The target is a bacterial DUF2442 domain-containing protein.

Target sequence: MIISPKKVWFDEDSMWVGLNDARVIGVPLAWFPRLLNATVAERERFELSAFGIHWEHLDEDISVEGLLAGQGDLTRTPIKVA

Starting binder: MSRRRRRRRRYEAIIVFDPTVPRDVVERMVERAVRILRRRREEDDDVDYDLILYDSRGRRVLFEVDDADAVEEALRRLA

Predicted starting complex, target first:
């Protein structure tokens, strides 16, 4: 069974993803600078797929597998460097 | 092969963080996750709930927690 995102919502400093198996994943927005620096309207303009979340106009893609592995976008944020 | 109570659906809230995340940010995320789990438990007593915290390398640090104080103690052990 493919574990897919079902809903996405945001807090002041975190992103939350509800999965189709009822799990909920929370990650810090600081891992995703494009989302962190976006307006509320920009964050809410995403597309859900079987395996992830895509923001066309922010050029951001986040996979459920990546979230469960505990990694942000390493090419866009200096999490490992910091 | 246990009792039928072991067939219960399991709801989980998973928080992933690393050392660069401010402690107060992680604490707020934990509080939110705990609230989600508590509401689900109140709505469906036949479901088990876990809070799971991972560091950025996938290490599991806590589970079966419905109280932020217990999670605070676990976070302290990670330091």
């Amino acid at each position: 069974m493919i574990i897919s995102p079902k809903k996405v919502w945001f807090d002041e400093d975190s992103m939350w993803v509800g999965l189709n198996d009822a799990r909920v994943i929370g990650v810090p927005l600081a891992w995703f600078p494009r989302l962190l620096n976006a307006t509320v309207a920009e964050r809410e303009r995403f597309e859900l797929s079987a395996f992830g979340i895509h923001w066309e106009h922010l050029d951001e893609d986040i996979s459920v597998e990546g979230l469960l592995a505990g990694q942000g976008d390493l090419t866009r944020t200096p999490i490992k460097v910091a | 092969m246990s009792r039928r109570r072991r067939r219960r659906r399991r709801y989980e809230a998973i928080i992933v963080f690393d050392p660069t995340v401010p402690r107060d940010v992680v604490e707020r995320m934990v509080e939110r996750a705990v609230r989600i789990l508590r509401r689900r438990r109140e709505e469906d007593d036949d479901v088990d709930y876990d809070l799971i915290l991972y560091d950025s390398r996938g290490r599991r640090v806590l589970f079966e927690v419905d109280d932020a104080d217990a999670v605070e103690e676990a976070l302290r052990r990670l330091a």

Every structure and outcome here is a computed prediction, with nothing measured in the lab.

Round 1 changes the binder's Arg40, which hydrogen-bonds to the backbone of target Ala22, to Met. Is binding diminished relative to the starting design, our first reference?

Prediction: No, it is about the same. Met40 only grazes target Ala22 and Val24, so the hydrogen bond seems dispensable. The reference, which changes only when a variant beats it, keeps Arg40.

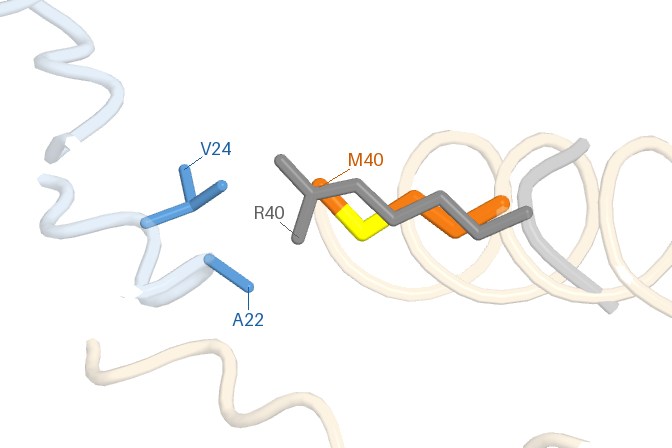
Arg40 to Met beside target Ala22 and Val24, with the old side chain gray, the new one orange and target residues blue. Here and below, any dashes link polar atoms that lie close in one sampled model; only those that persist from model to model count as bonds in the text.

Round 2 tries Ile15 to Ser on the binder's first strand, where isoleucine rests against target Trp16. What happens to affinity?

Prediction: It falls sharply, and no reliable complex emerges. Small, polar serine probably cannot supply the hydrophobic packing this position needs.

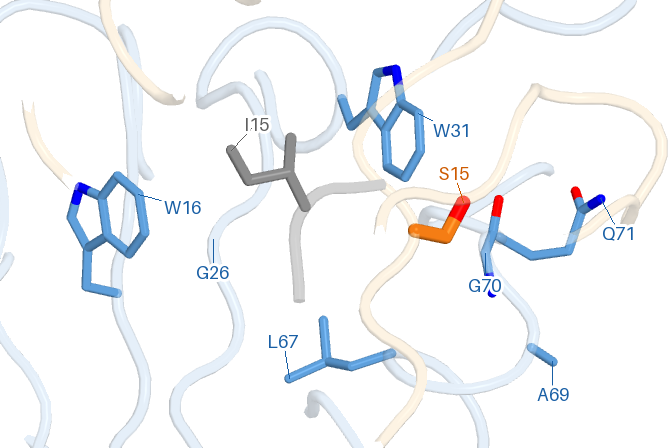
Ile15 to Ser, overlaid on the reference pose, with target Trp16, Gly26 and Trp31.

Round 3 combines Tyr11 to Met, Glu12 to Trp, Arg28 to Lys and Met29 to Val. In order, the originals meet target Ala22; Arg23 and Val24; Asp13; and a patch including Trp16 and Pro28. How does this affect recognition?

Prediction: Recognition suffers badly, leaving the binder's placement uncertain. Shortening Met29 may empty its patch, but no single replacement can be blamed.

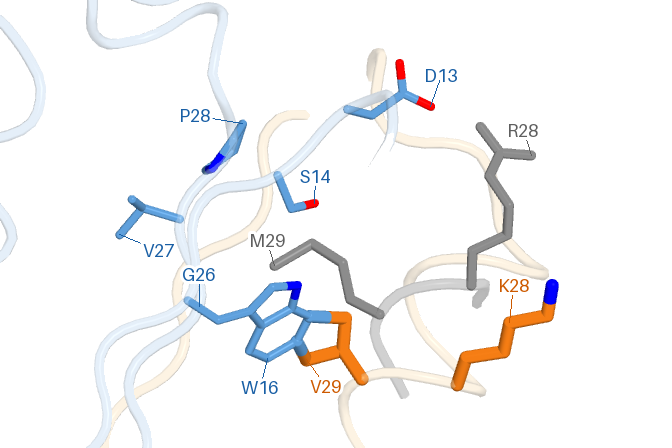
Met29 to Val and Arg28 to Lys, with target Asp13, Trp16 and Pro28.

Round 4 pairs Met29 to Ile with Arg40 to Val. Met29 lies across target Ser14, Trp16 and Gly26 through Pro28, while Arg40 bonds to target Ala22. True or false: this variant binds less well than the reference.

Prediction: True, by a wide margin, with no trustworthy pose. Since Arg40 is replaceable by methionine, suspicion leans toward the branched residue at 29, though Val40 may also matter.

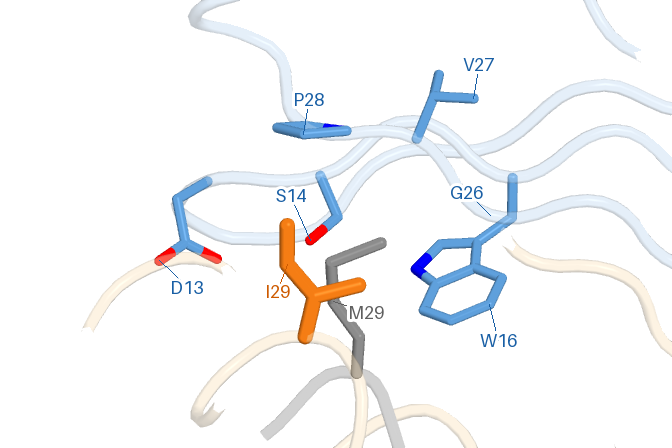
Met29 to Ile, with target Ser14, Trp16 and Pro28.

Round 5 makes Arg32 to Gln in the binder's second helix. The arginine touches target Trp16 and forms a salt bridge with target Asp11. Is binding diminished?

Prediction: No, it is enhanced, and this becomes the reference. Gln32 gives up the salt bridge but stays against target Trp16. The binder shifts, and its Ile36 takes over from Met29 in touching that ring. This seating may be worth more than a charge pair, for which water competes.

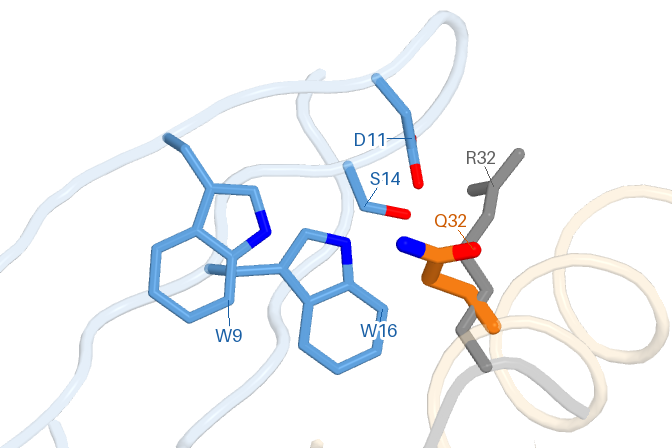
Arg32 to Gln, with target Trp9, Asp11 and Trp16.

Round 6 introduces Phe17 to Tyr, at a binder position that just brushes target Trp31. What happens to affinity?

Prediction: It holds steady, and Phe17 stays. Tyrosine makes the same glancing contact, so its hydroxyl apparently adds little.

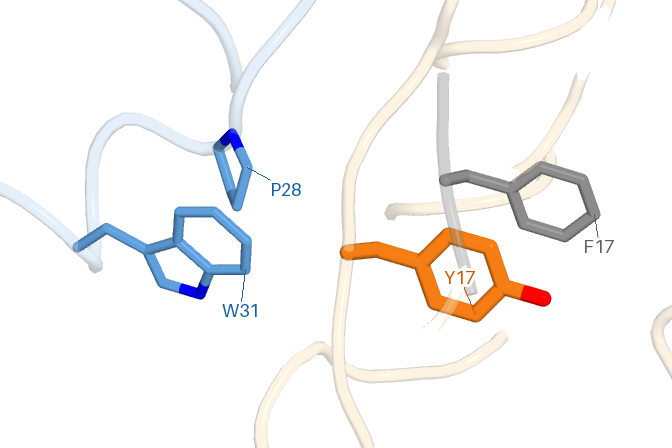
Phe17 to Tyr, with target Pro28 and Trp31.

Round 7 brings Glu12 to Leu, Ile15 to Leu, Ala33 to Gly and Tyr54 to Gly. Glu12 meets target Arg23 and Val24, Ile15 and Ala33 touch target Trp16, and Tyr54 engages target Gly70 through Gly72. What is the effect on recognition?

Prediction: It suffers greatly, and the model cannot settle on a complex. Glycine may loosen the helix at 33 and removes the ring at 54, but the causes are entangled.

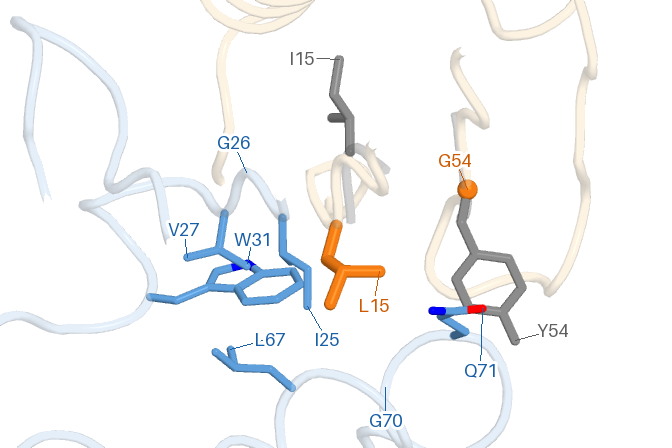
Ile15 to Leu and Tyr54 to Gly, overlaid on the reference pose, with target Gly26, Gly70 and Gln71.

Round 8 tests Tyr11 to Ala and Ile36 to Glu. Tyr11 touches target Ala22, and Ile36 touches target Trp9 and Trp16. True or false: the binder no longer matches the reference.

Prediction: False, it binds about as well, and the reference stands. In a shifted pose, Ala11 still reaches target Ala22 and Glu36 keeps target Trp9. The binder's Met29 returns to target Trp16, perhaps compensating.

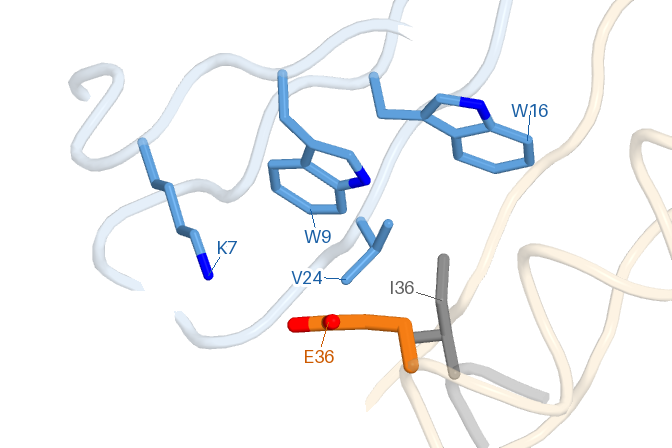
Ile36 to Glu, with target Lys7, Trp9 and Trp16.

Round 9 combines Ala13 to Gly, Val16 to Ile, Ala33 to Ser and Ser56 to Phe. Ala13 skims target Val24, Val16 meets target Gly26 and Trp31, Ala33 touches target Trp16, and Ser56 has no steady partner. Is binding diminished?

Prediction: Yes, greatly, and no dependable pose remains. A more flexible strand or a polar group beside target Trp16 could contribute, though neither is tested alone.

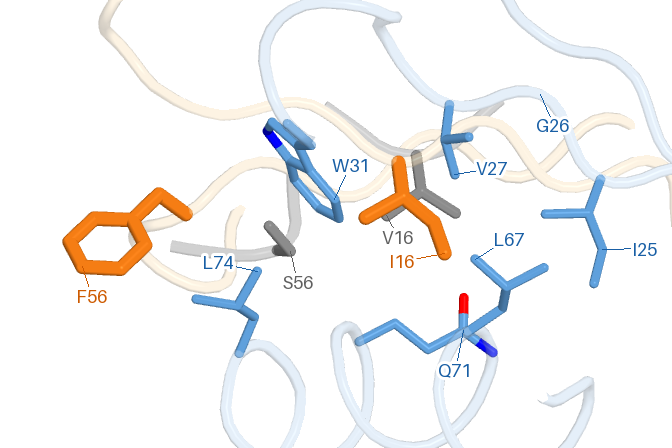
Val16 to Ile and Ser56 to Phe, with target Val27, Trp31 and Leu67.

Round 10 makes Ile15 to Ser, Asp18 to Ile, Ile36 to Met and Tyr54 to Ser. Both original isoleucines touch target Trp16, Asp18 hydrogen-bonds to target Trp31, and Tyr54 lies along target Gly70 through Gly72. What happens to affinity?

Prediction: It falls steeply. The binder's strand slips, with Ser15 now pairing with the backbone of target Val24 and Gly26 while Tyr11 and Glu12 let go. Met36 keeps target Trp16, but Ile18 and Ser54 find no lasting partner. New contacts from binder Phe17 and Pro19 to target Trp31 apparently cannot compensate.

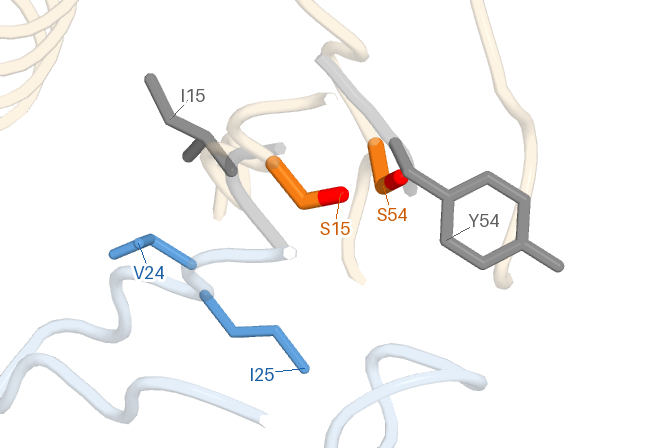
Ile15 to Ser and Tyr54 to Ser, with the reference overlaid on the variant's pose beside target Val24 and Ile25.

Round 11 changes a run of the first strand: Glu12 to Asp, Ala13 to Tyr, Ile14 to Trp and Ile15 to Trp. This stretch pairs with the backbone of target Val24 and Gly26 and touches target Trp16, Arg23 and Gln71. How does recognition respond?

Prediction: It deteriorates severely, without a credible docking. Three consecutive aromatics may be too bulky to let the strands pair.

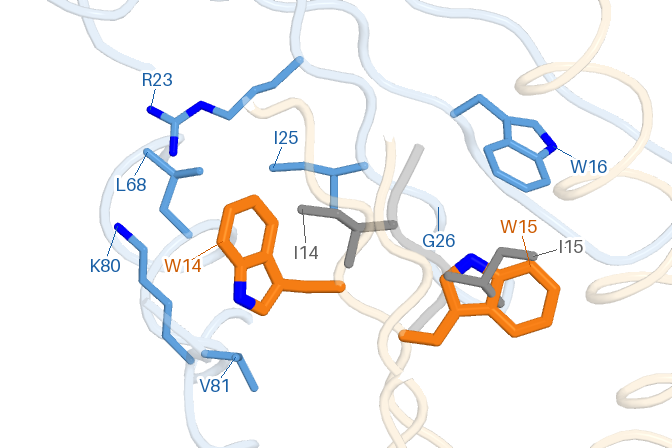
Ile14 to Trp and Ile15 to Trp, with target Trp16, Ile25 and Gly26.

Round 12 tries Glu12 to Ile, Arg28 to Tyr, Ala33 to Ile and Arg59 to Glu. Glu12 lies by target Arg23 and Val24, Arg28 salt-bridges target Asp13, Ala33 abuts target Trp16, and Arg59 has no regular contact. True or false: binding falls short of the reference.

Prediction: True, far short, and the pose is unresolved. Lost charge pairing and crowding at 33 are both plausible causes.

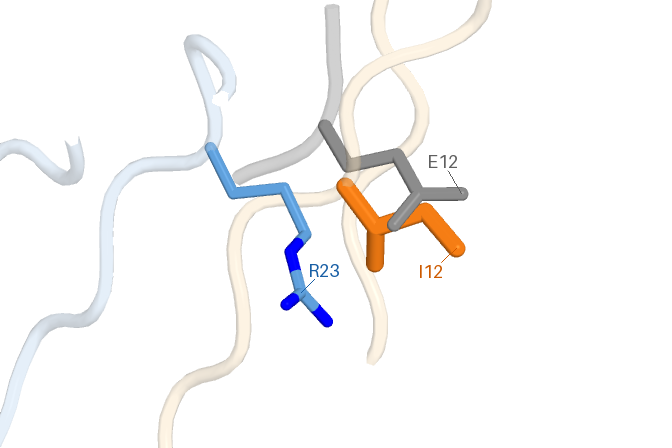
Glu12 to Ile, overlaid on the reference pose, with target Arg23.

Round 13 pairs Val16 to Pro with Tyr54 to Arg. Val16 touches target Trp31 and shares a backbone hydrogen bond with target Gly26; Tyr54 bonds to target Gln71 and Gly72. Is binding diminished?

Prediction: Yes. The binder shifts, with Pro16 against target Val27 and Trp31 and Arg54 bonding to the backbone of target Leu68. Proline has no amide hydrogen to donate, and the missing bond to target Gly26 probably contributes.

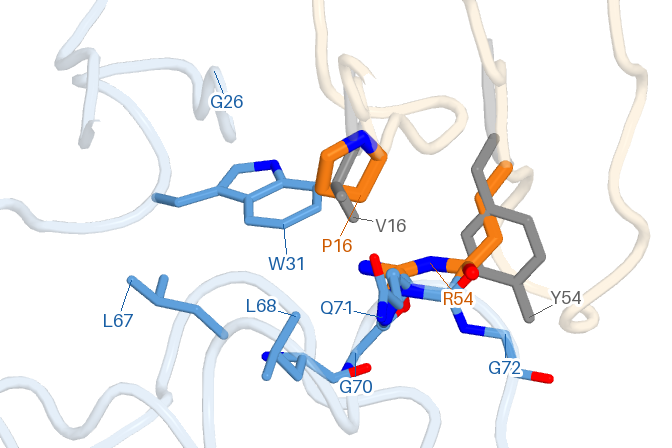
Val16 to Pro and Tyr54 to Arg, with target Gly26, Trp31 and Leu68.

Round 14 pairs Ala13 to Val with Val16 to Phe. Ala13 hardly reaches target Val24, while Val16 meets target Gly26 and Trp31. What happens to affinity?

Prediction: It rises, and both replacements join the reference. Phe16 keeps the backbone bond and nestles among target Ile25, Val27, Trp31, Leu67, Leu68 and Gly70, while Val13 now presses against target Val24. Filling that hydrophobic pocket is the likeliest explanation, although either replacement could contribute.

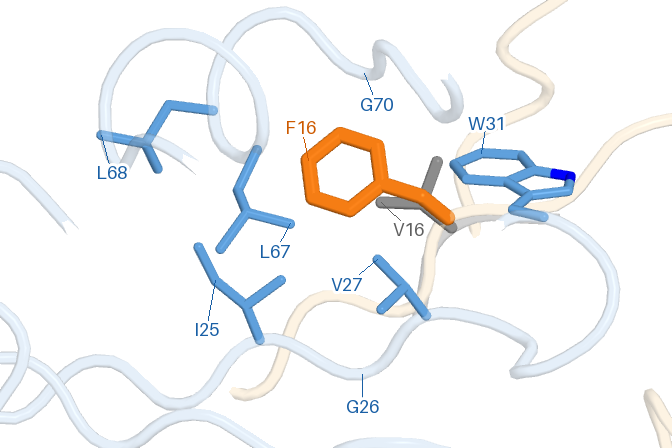
Val16 to Phe, with target Ile25, Val27, Trp31 and Leu68.

Round 15 makes Phe16 to Val, Met29 to Ile, Ala33 to Trp and Arg59 to Phe. Phe16 occupies that pocket, Met29 and Ala33 both touch target Trp16, and Arg59 has no steady partner. What does this do to recognition?

Prediction: It suffers heavily, with no convincing complex. Valine probably underfills the pocket, and tryptophan may not fit where alanine sits.

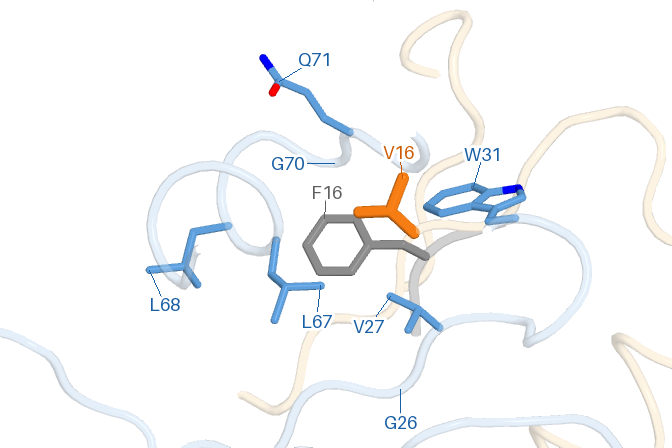
Phe16 to Val, overlaid on the reference pose, with target Val27, Trp31 and Leu68.

Round 16 combines Ile15 to Val, Val21 to Ile, Ser56 to Ala and Arg57 to Lys. Ile15 touches target Trp16, Val21 touches target Pro28, and Ser56 now meets target Trp31 and hydrogen-bonds to target Gly70. Arg57 has no stable contact. True or false: this variant binds less well.

Prediction: False, it binds better and becomes the reference. The new residues keep the same partners, though Ala56 lacks the hydrogen bond and binder Met29 leaves target Trp16 and Gly26. The contacts do not explain the gain.

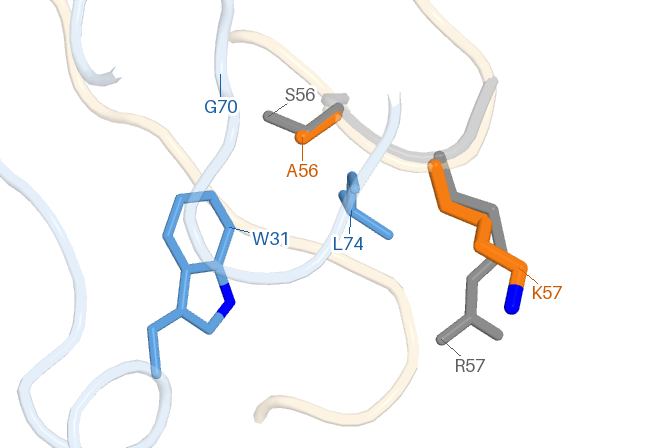
Ser56 to Ala and Arg57 to Lys, with target Trp31, Gly70 and Leu74.

Round 17 tries Thr20 to Ser, Gln32 to Arg, Tyr54 to Asp and Val71 to Ala. Of these binder residues, only Gln32 now has a steady contact, with target Trp16. Is binding diminished?

Prediction: Yes. Arg32 touches target Asp11 and Trp16, binder Met29 regains target Trp16 and Gly26, and binder Ala56 loses target Gly70. This fits round 5's preference for glutamine, though the other replacements may play a part.

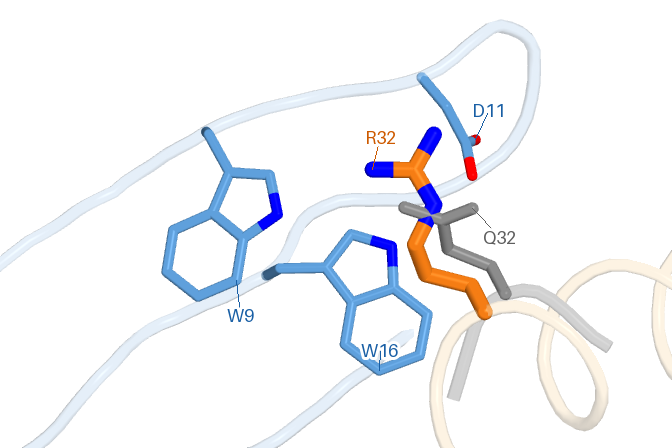
Gln32 to Arg, with target Trp9, Asp11 and Trp16.

The best design overall comes from round 16. It carries Ala13 to Val, Ile15 to Val, Val16 to Phe, Val21 to Ile, Arg32 to Gln, Ser56 to Ala and Arg57 to Lys. Its interface is confidently modelled, and it is predicted to bind far better than the start.

Final binder: MSRRRRRRRRYEVIVFFDPTIPRDVVERMVEQAVRILRRRREEDDDVDYDLILYDAKGRRVLFEVDDADAVEEALRRLA

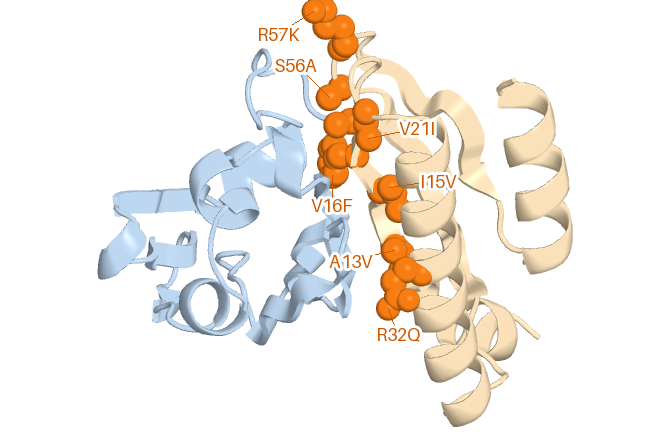
The final complex, with the target pale blue, the binder pale orange and side chains that differ from the start as orange spheres.

The predictions favor a binder strand whose backbone at positions 12, 14 and 16 pairs with target Val24 and Gly26. Along it, they favor hydrophobic side chains: phenylalanine at 16 for the pocket beside target Trp31, together with valine at 13, and valine or isoleucine at 15 against target Trp16. On the helix, they prefer glutamine to arginine at 32, next to a small Ala33. The best design also keeps Met29 and Ile21 against target Pro28, Arg28 paired with target Asp13, and Asp18 bonded to target Trp31, though none of these is tested alone. Binder positions 11, 17, 36 and 40 tolerate some change.

The clearest thing to avoid is serine at 15. On the weaker evidence of combined replacements, the predictions also disfavor proline at 16, a run of aromatics at 13 through 15, valine or isoleucine at 29, and replacing the alanine at 33.